# Side-chain substitutions in a nanobody against a YdhG-like protein

The target is a YdhG-like domain-containing protein from Bernardetia.

Target sequence: MKKSEAVSEYFFKQEKYQNELFYLRKLIFEQLPNVKESIKWKMPFYDYQKKPLLYLRPIKENLIIGFMDGANLEDEEHLFAQKSLSLKRIRYLYFPQIIEQENIENLTEKEIEIQNKELQLFEQNFCKMLQKATIFIDNKSANS

Starting nanobody, numbered sequentially along the chain: EVQLVESGGGLVQAGGSLRLSCVASGITVRKSLMAWYRQPPGNERDWVATIWVVRLRYADSVKGRFTVSRDNAKNTLYLQMNSLEPEDTATYYCWDGFTEIWGQGTLVTVSS

Predicted starting complex, target first:
């Protein structure tokens, strides 16, 4: 397996967003089987073709997915966050808020459907931006 | 120690139903990313279904026929298989995405 023990240790230490991190890892490897994960700057990084692709950063109120070349990607649907962009090339997606796992048995079928659709939409948007990011890296790597 | 134990496999006629169970220890099924895979005889292991929080994903070949569920009190993952077809014949495996541990599998044989 291409999975890093250091990244797994990082995930297991997270009191918040632990499950979201494991879910994102599975989704990333499904899309990019040869991607390399590692810990850089004390957070999980994912490298595509030996180039930094994205990182995962849990913060107090959000789980951030930072696309290293996000500014260079076409974003017609405005999927990236519109917060202050002091970082030149990096753009963010936020993982959607989901209902706490302890309360999952108390959800109605409609609430389950709504949250499932929110996660499905996030998956589609994330994979779309992931594809654009790999194409950008492939284009720059054409000179190698 | 993490352990996943599948059960419920067997011989069933086409059109029939089976429910597979995966009892987990060393992990909490409700908190984990869990999946079912199957390996048809002489073939590679294929993804069947995934459950995470409320997100359920199914392979196209099983949509509408198979349902994943869990019983958090028993720390058990289920796969309900309805309208079984001979091409569903396989060894079915439970998988935990946190530990990447596989169960030992349970054989399902669907006869014509």
């Amino acid at each position: 397996m291409k999975k890093s023990e250091a990244v797994s240790e990082y995930f297991f230490k997270q009191e918040k967003y632990q499950n979201e991190l494991f879910y994102l890892r599975k989704l990333i490897f499904e899309q990019l089987p040869n991607v390399k994960e590692s810990i850089k700057w004390k957070m999980p990084f994912y490298d595509y073709q030996k180039k930094p692709l994205l990182y995962l950063r849990p913060i107090k109120e959000n789980l951030i997915i930072g696309f290293m070349d996000g500014a260079n990607l076409e974003d017609e649907e405005h999927l990236f966050a519109q917060k202050s962009l002091s970082l030149k090339r990096i753009r963010y997606l936020y993982f959607p808020q989901i209902i706490e796992q302890e309360n999952i048995e108390n959800l109605t079928e409609k609430e389950i459907e709504i949250q499932n659709k929110e996660l499905q939409l996030f998956e589609q948007n994330f994979c779309k931006m992931l594809q654009k990011a790999t194409i950008f890296i492939d284009n720059k790597s054409a000179n190698s | 120690e993490v352990q996943l134990v599948e059960s419920g496999g067997g011989l069933v006629q086409a059109g029939g139903s089976l429910r597979l169970s995966c009892v987990a220890s060393g992990i909490t099924v409700r908190k984990s990313l869990m999946a079912w895979y199957r390996q048809p005889p002489g073939n590679e292991r294929d993804w069947v279904a995934t459950i995470w929080v409320v997100r359920l994903r199914y392979a196209d070949s099983v949509k509408g026929r198979f349902t994943v569920s869990r019983d958090n009190a028993k720390n058990t993952l289920y796969l309900q298989m309805n309208s079984l077809e001979p091409e569903d014949t396989a060894t079915y495996y439970c998988w935990d995405g946190f530990t990447e541990i596989w169960g030992q599998g349970t054989l399902v044989t669907v006869s014509s």

All structures and effects on binding described here are computed predictions that no experiment has checked.

Round 1. Ser32Arg, in CDR1, ranks higher than the starting design and becomes the parent. Serine has no steady contact with the target, and arginine only grazes target Asn19. Its neighbors gain more: binder Lys31 hydrogen-bonds to the backbone of target Gln101 and rests against Ile104, while binder Leu33 reaches target Phe22. The benefit may therefore come indirectly, through the seating of the loop.

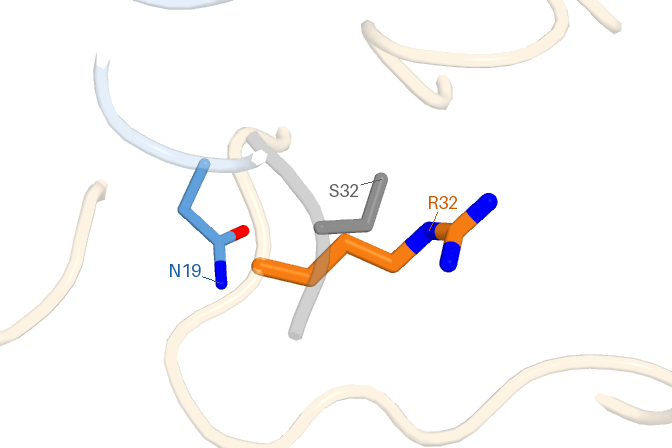
Ser32Arg beside target Asn19, with the old side chain in gray, the new one in orange and the target in blue. Dashes in these pictures mark polar contacts in a single prediction; the text counts only contacts that most of the models share.

Round 2. Val54Leu, in CDR2, ranks far lower than the parent. Valine fits against target Ile104, Ile112 and Gln115, whereas the leucine variant cannot be placed reliably on the target. Leucine is also hydrophobic but reaches farther, which suggests a mismatch of shape.

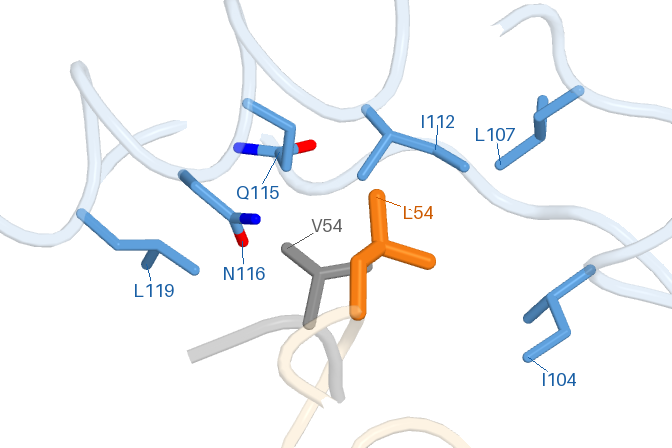
Val54Leu among target Ile104, Ile112, Gln115 and Asn116.

Round 3. With Gly97Leu in CDR3, the design ranks far lower. Glycine makes only glancing contact with target Phe22, and adding a side chain leaves the binding mode uncertain. There may be too little room, or the loop may need glycine's backbone freedom.

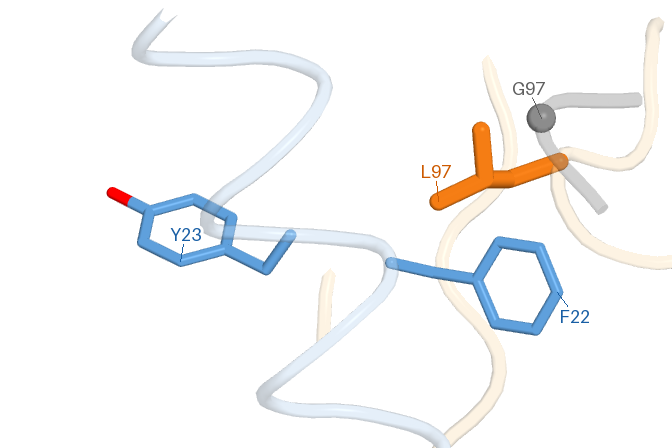
Gly97Leu near target Phe22 and Tyr23.

Round 4. The CDR2 substitution Arg55Ala ranks far lower. Arginine lies along a target helix at Leu119, Gln120 and Glu123, forming a salt bridge with the glutamate. Alanine offers neither the reach nor the polar tip, a likely reason that no well-defined complex emerges.

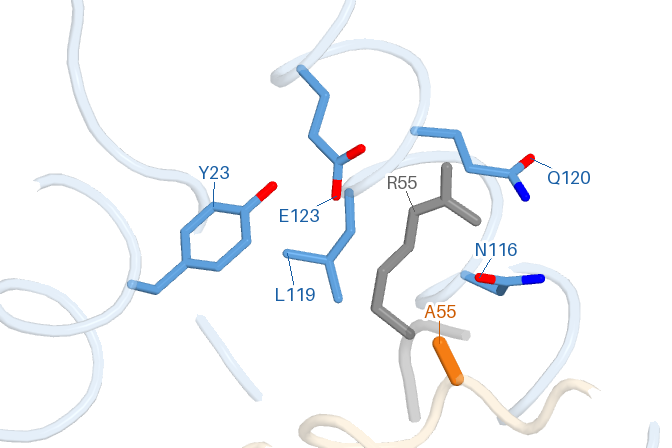
Arg55Ala facing target Leu119, Gln120 and Glu123.

Round 5. Arg30Glu, in CDR1, ranks about level with the parent, which keeps its arginine. Arginine hydrogen-bonds to the backbone of target Gln101 and Glu102, leans on Glu102 and pairs with Glu105. Glutamate instead contacts target Asn103 and Ile104 and hydrogen-bonds to the Ile104 backbone. One set of contacts appears to compensate for the other despite the reversed charge.

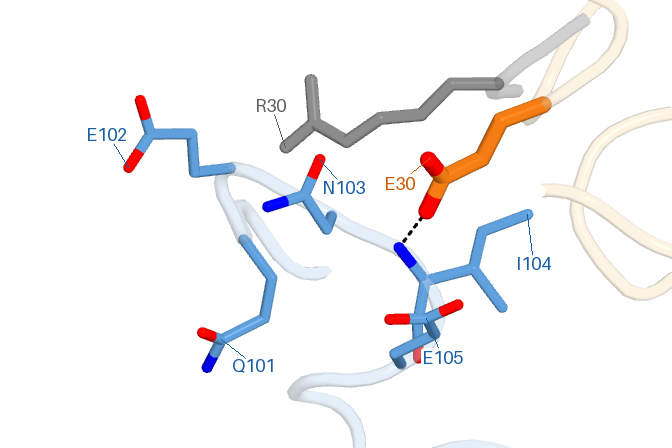
Arg30Glu alongside the target segment from Gln101 to Glu105.

Round 6. Trp52Asn, in CDR2, ranks far lower. Tryptophan covers target Asn19, Glu20, Tyr23, Phe95, Ile98 and Leu119 and donates a hydrogen bond to the Asn19 backbone. The variant has no dependable modeled orientation, probably because a small amide cannot fill this broad, largely hydrophobic site.

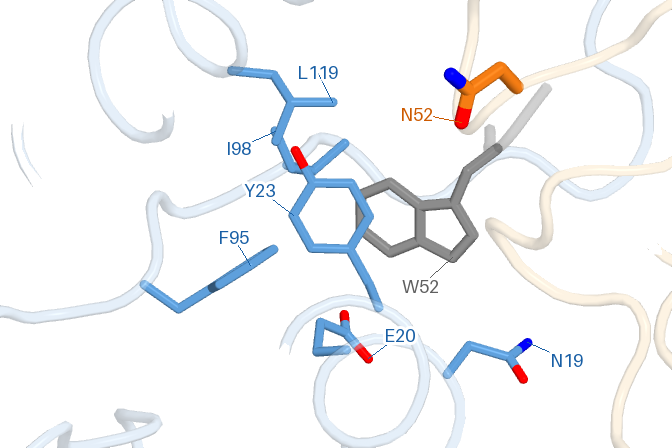
Trp52Asn surrounded by target Asn19, Tyr23, Phe95, Ile98 and Leu119.

Round 7. Arg55Asn/Phe98Ser changes CDR2 and CDR3 together and ranks far lower. It removes both the arginine that pairs with target Glu123 and the ring that lies against target Phe12, Gln18, Asn19 and Phe22, and the complex becomes poorly defined. Lost packing surface is a plausible cause, but the two contributions cannot be separated.

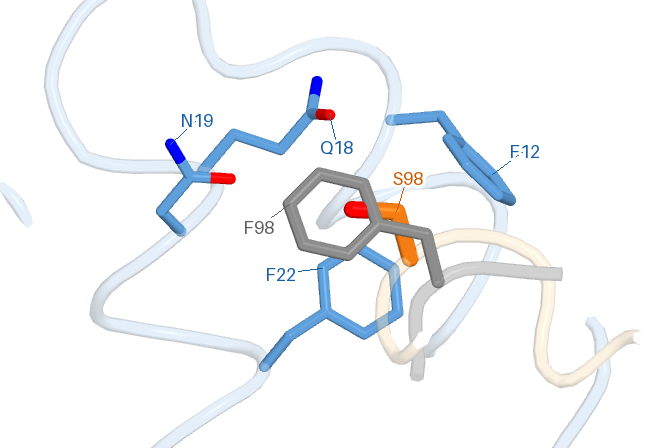
Phe98Ser beside target Phe12, Gln18, Asn19 and Phe22.

Round 8. The CDR2 pair Leu56Met/Arg57Asp ranks lower. In the parent, Leu56 only brushes target Asn116, while Arg57 forms a salt bridge with target Glu30. Aspartate would bring a like charge toward that glutamate. Repulsion is only a possibility, however, since the variant's placement is uncertain and methionine may also matter.

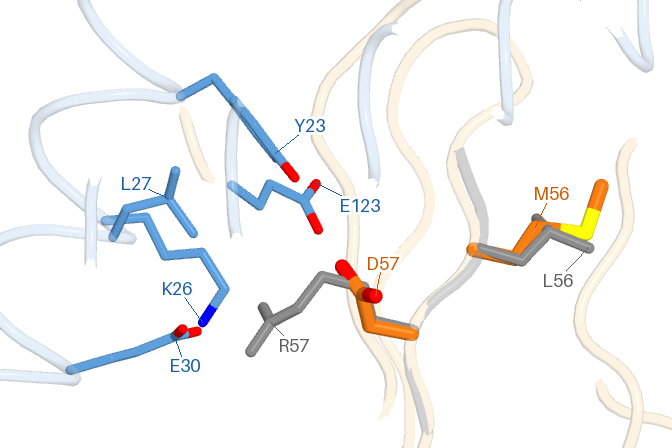
Leu56Met/Arg57Asp laid onto the parent's pose, near target Lys26, Glu30 and Glu123.

Round 9. Arg30Tyr/Gly97Tyr, in CDR1 and CDR3, ranks far lower. The pair gives up arginine's salt bridge to target Glu105 and puts a large ring where glycine skims target Phe22, and no convincing binding mode remains. Rounds 3 and 5 point toward position 97 as the more sensitive, although neither tyrosine is tested alone.

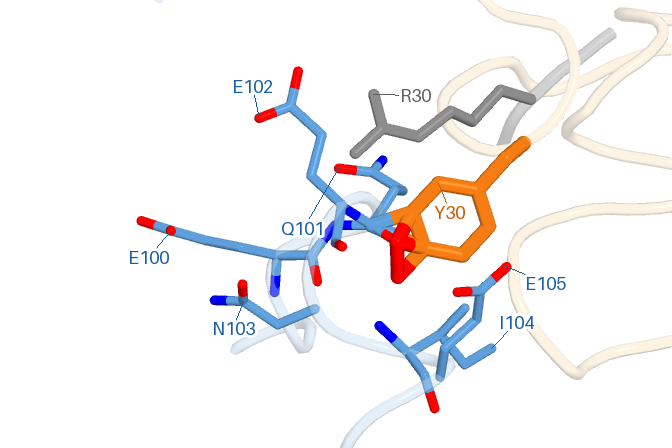
Arg30Tyr alongside the target segment from Glu100 to Glu105.

Round 10. Trp52Phe ranks higher and is carried forward. Phenylalanine keeps the contacts with target Asn19, Glu20, Tyr23, Phe95 and Leu119, while losing Ile98 and the hydrogen bond to the Asn19 backbone. Taken with round 6, this suggests that aromatic packing matters more here than hydrogen bonding. The contacts do not show why the smaller ring is preferred.

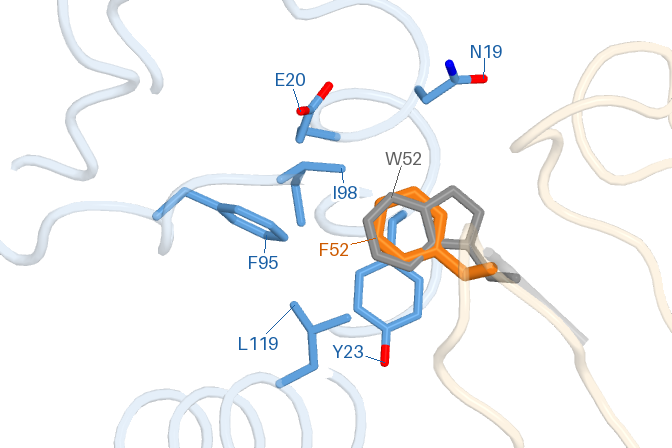
Trp52Phe among target Asn19, Glu20, Tyr23, Phe95 and Leu119.

Round 11. With Leu33Ile in CDR1, the design ranks higher and becomes the parent. Both isomers sit against target Phe22, Tyr23 and Lys26, so no new partner explains the gain. Branching closer to the backbone may suit this helical surface or steady the loop.

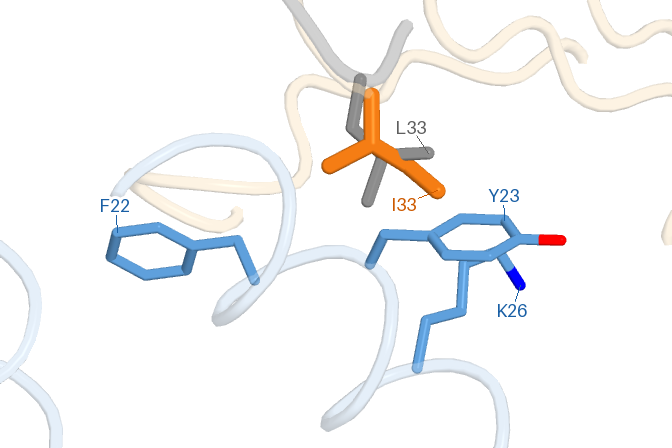
Leu33Ile against target Phe22, Tyr23 and Lys26.

Round 12. Val54Ile ranks lower, and the parent stands. Valine here touches target Ile104, Ile112, Gln115 and Asn116, but isoleucine retains only Ile112 and Gln115. As with leucine, extra aliphatic bulk seems to disturb the fit.

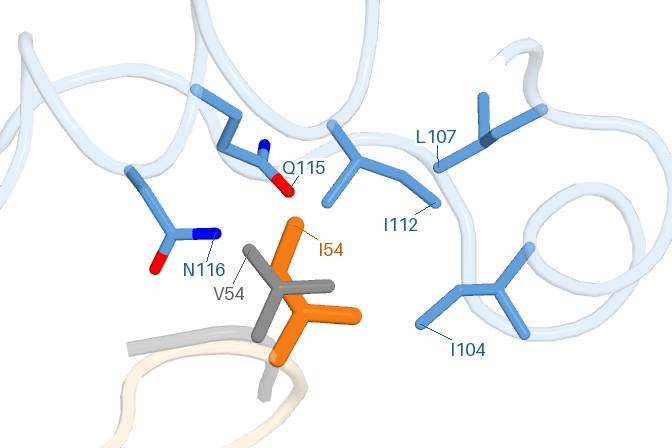
Val54Ile among target Ile104, Ile112, Gln115 and Asn116.

Round 13. Val54Asn/Arg55Tyr ranks higher, and both substitutions pass into the parent. Of valine's packing partners, Asn54 keeps only target Ile112, but its backbone hydrogen-bonds to target Asn116. Tyr55 lies along target Asn116, Leu119, Gln120 and Glu123, giving up arginine's hydrogen bond to Asn116 and replacing its Glu123 salt bridge with a hydrogen bond. Binder Arg57 now pairs with that glutamate, while binder Asn72 loses contact with target Glu105. The ring may cover the helix well while Arg57 takes over the charge pairing, but the gain cannot be assigned to either substitution alone.

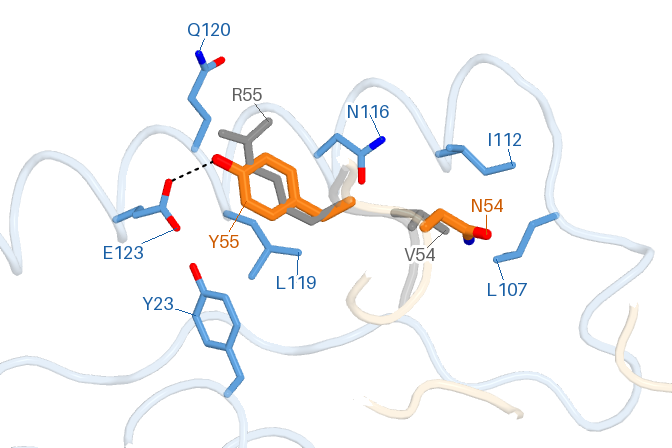
Val54Asn/Arg55Tyr along target Ile112, Asn116, Leu119, Gln120 and Glu123.

Round 14. Ile33Leu/Tyr55Arg, which restores two starting residues, ranks far lower. Leucine keeps target Tyr23 and Lys26 but loses Phe22. Arginine regains its salt bridge with target Glu123 but lacks tyrosine's contact with Asn116. Binder Asn54 also loses its backbone hydrogen bond, and Arg57 its bridge to Glu123. These CDR2 contacts may thus depend on Tyr55, although the change at position 33 could share in the decline.

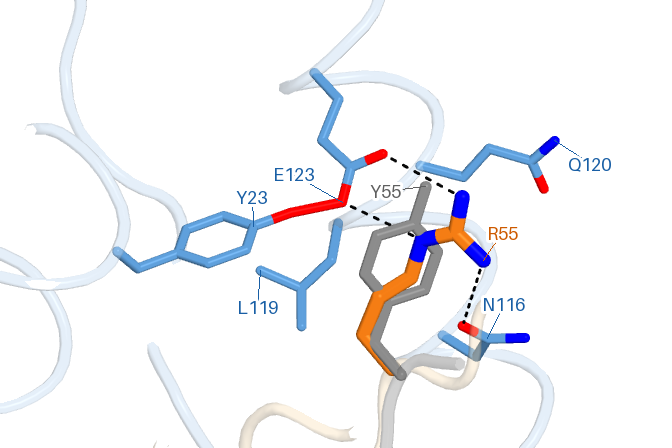
Tyr55Arg facing target Asn116, Leu119, Gln120 and Glu123.

Round 15. Phe52Tyr/Phe98Trp ranks lower and is not retained. Tyr52 meets the same target residues as phenylalanine, including Tyr23 and Phe95, and Trp98 still lies against target Phe12, Gln18, Asn19 and Phe22. The unchanged partners leave the result unexplained, though burying a hydroxyl or fitting a larger ring could carry a cost.

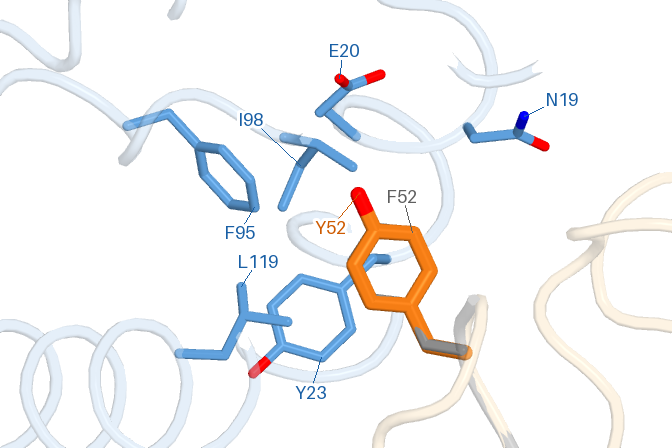
Phe52Tyr among target Asn19, Glu20, Tyr23, Phe95 and Leu119.

The best design overall comes from round 13 and carries Ser32Arg/Leu33Ile/Trp52Phe/Val54Asn/Arg55Tyr. It ranks far higher than the starting nanobody, and its interface is predicted with confidence.

Final sequence: EVQLVESGGGLVQAGGSLRLSCVASGITVRKRIMAWYRQPPGNERDWVATIFVNYLRYADSVKGRFTVSRDNAKNTLYLQMNSLEPEDTATYYCWDGFTEIWGQGTLVTVSS

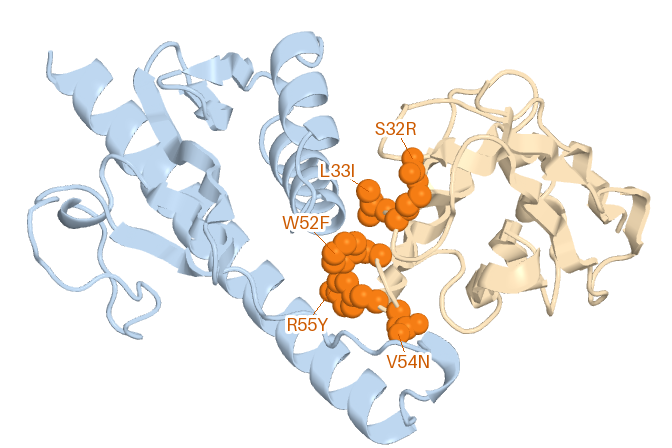
The whole final complex, with the target in pale blue, the binder in pale orange and side chains that differ from the start as orange spheres.

Against this target, the predictions favor closely fitted aromatic and aliphatic side chains on the helical surfaces. Binder position 52 does best with phenylalanine against target Tyr23, Phe95 and Leu119, and position 33 with isoleucine against target Phe22, Tyr23 and Lys26. Binder Phe98 extends this packing toward target Phe12, and binder Trp95 rests on target Lys26. Along the target helix from Ile112 to Glu123, binder Asn54 and Tyr55 are favored as a pair that combines packing with hydrogen bonds.

Complementary charges complete the modeled interface: binder Arg57 pairs with target Glu30 and Glu123, binder Lys31 with target Glu100, and binder Glu100 with target Lys3. Arginine is favored at binder position 32, perhaps indirectly, and position 30 tolerates either arginine or glutamate. The predictions disfavor a small polar residue at 52, larger aliphatic residues at 54, truncation at 55 and bulk in place of Gly97. On the weaker evidence of paired substitutions, they also discourage an acid at 57, tyrosine at 52, and serine or tryptophan at 98.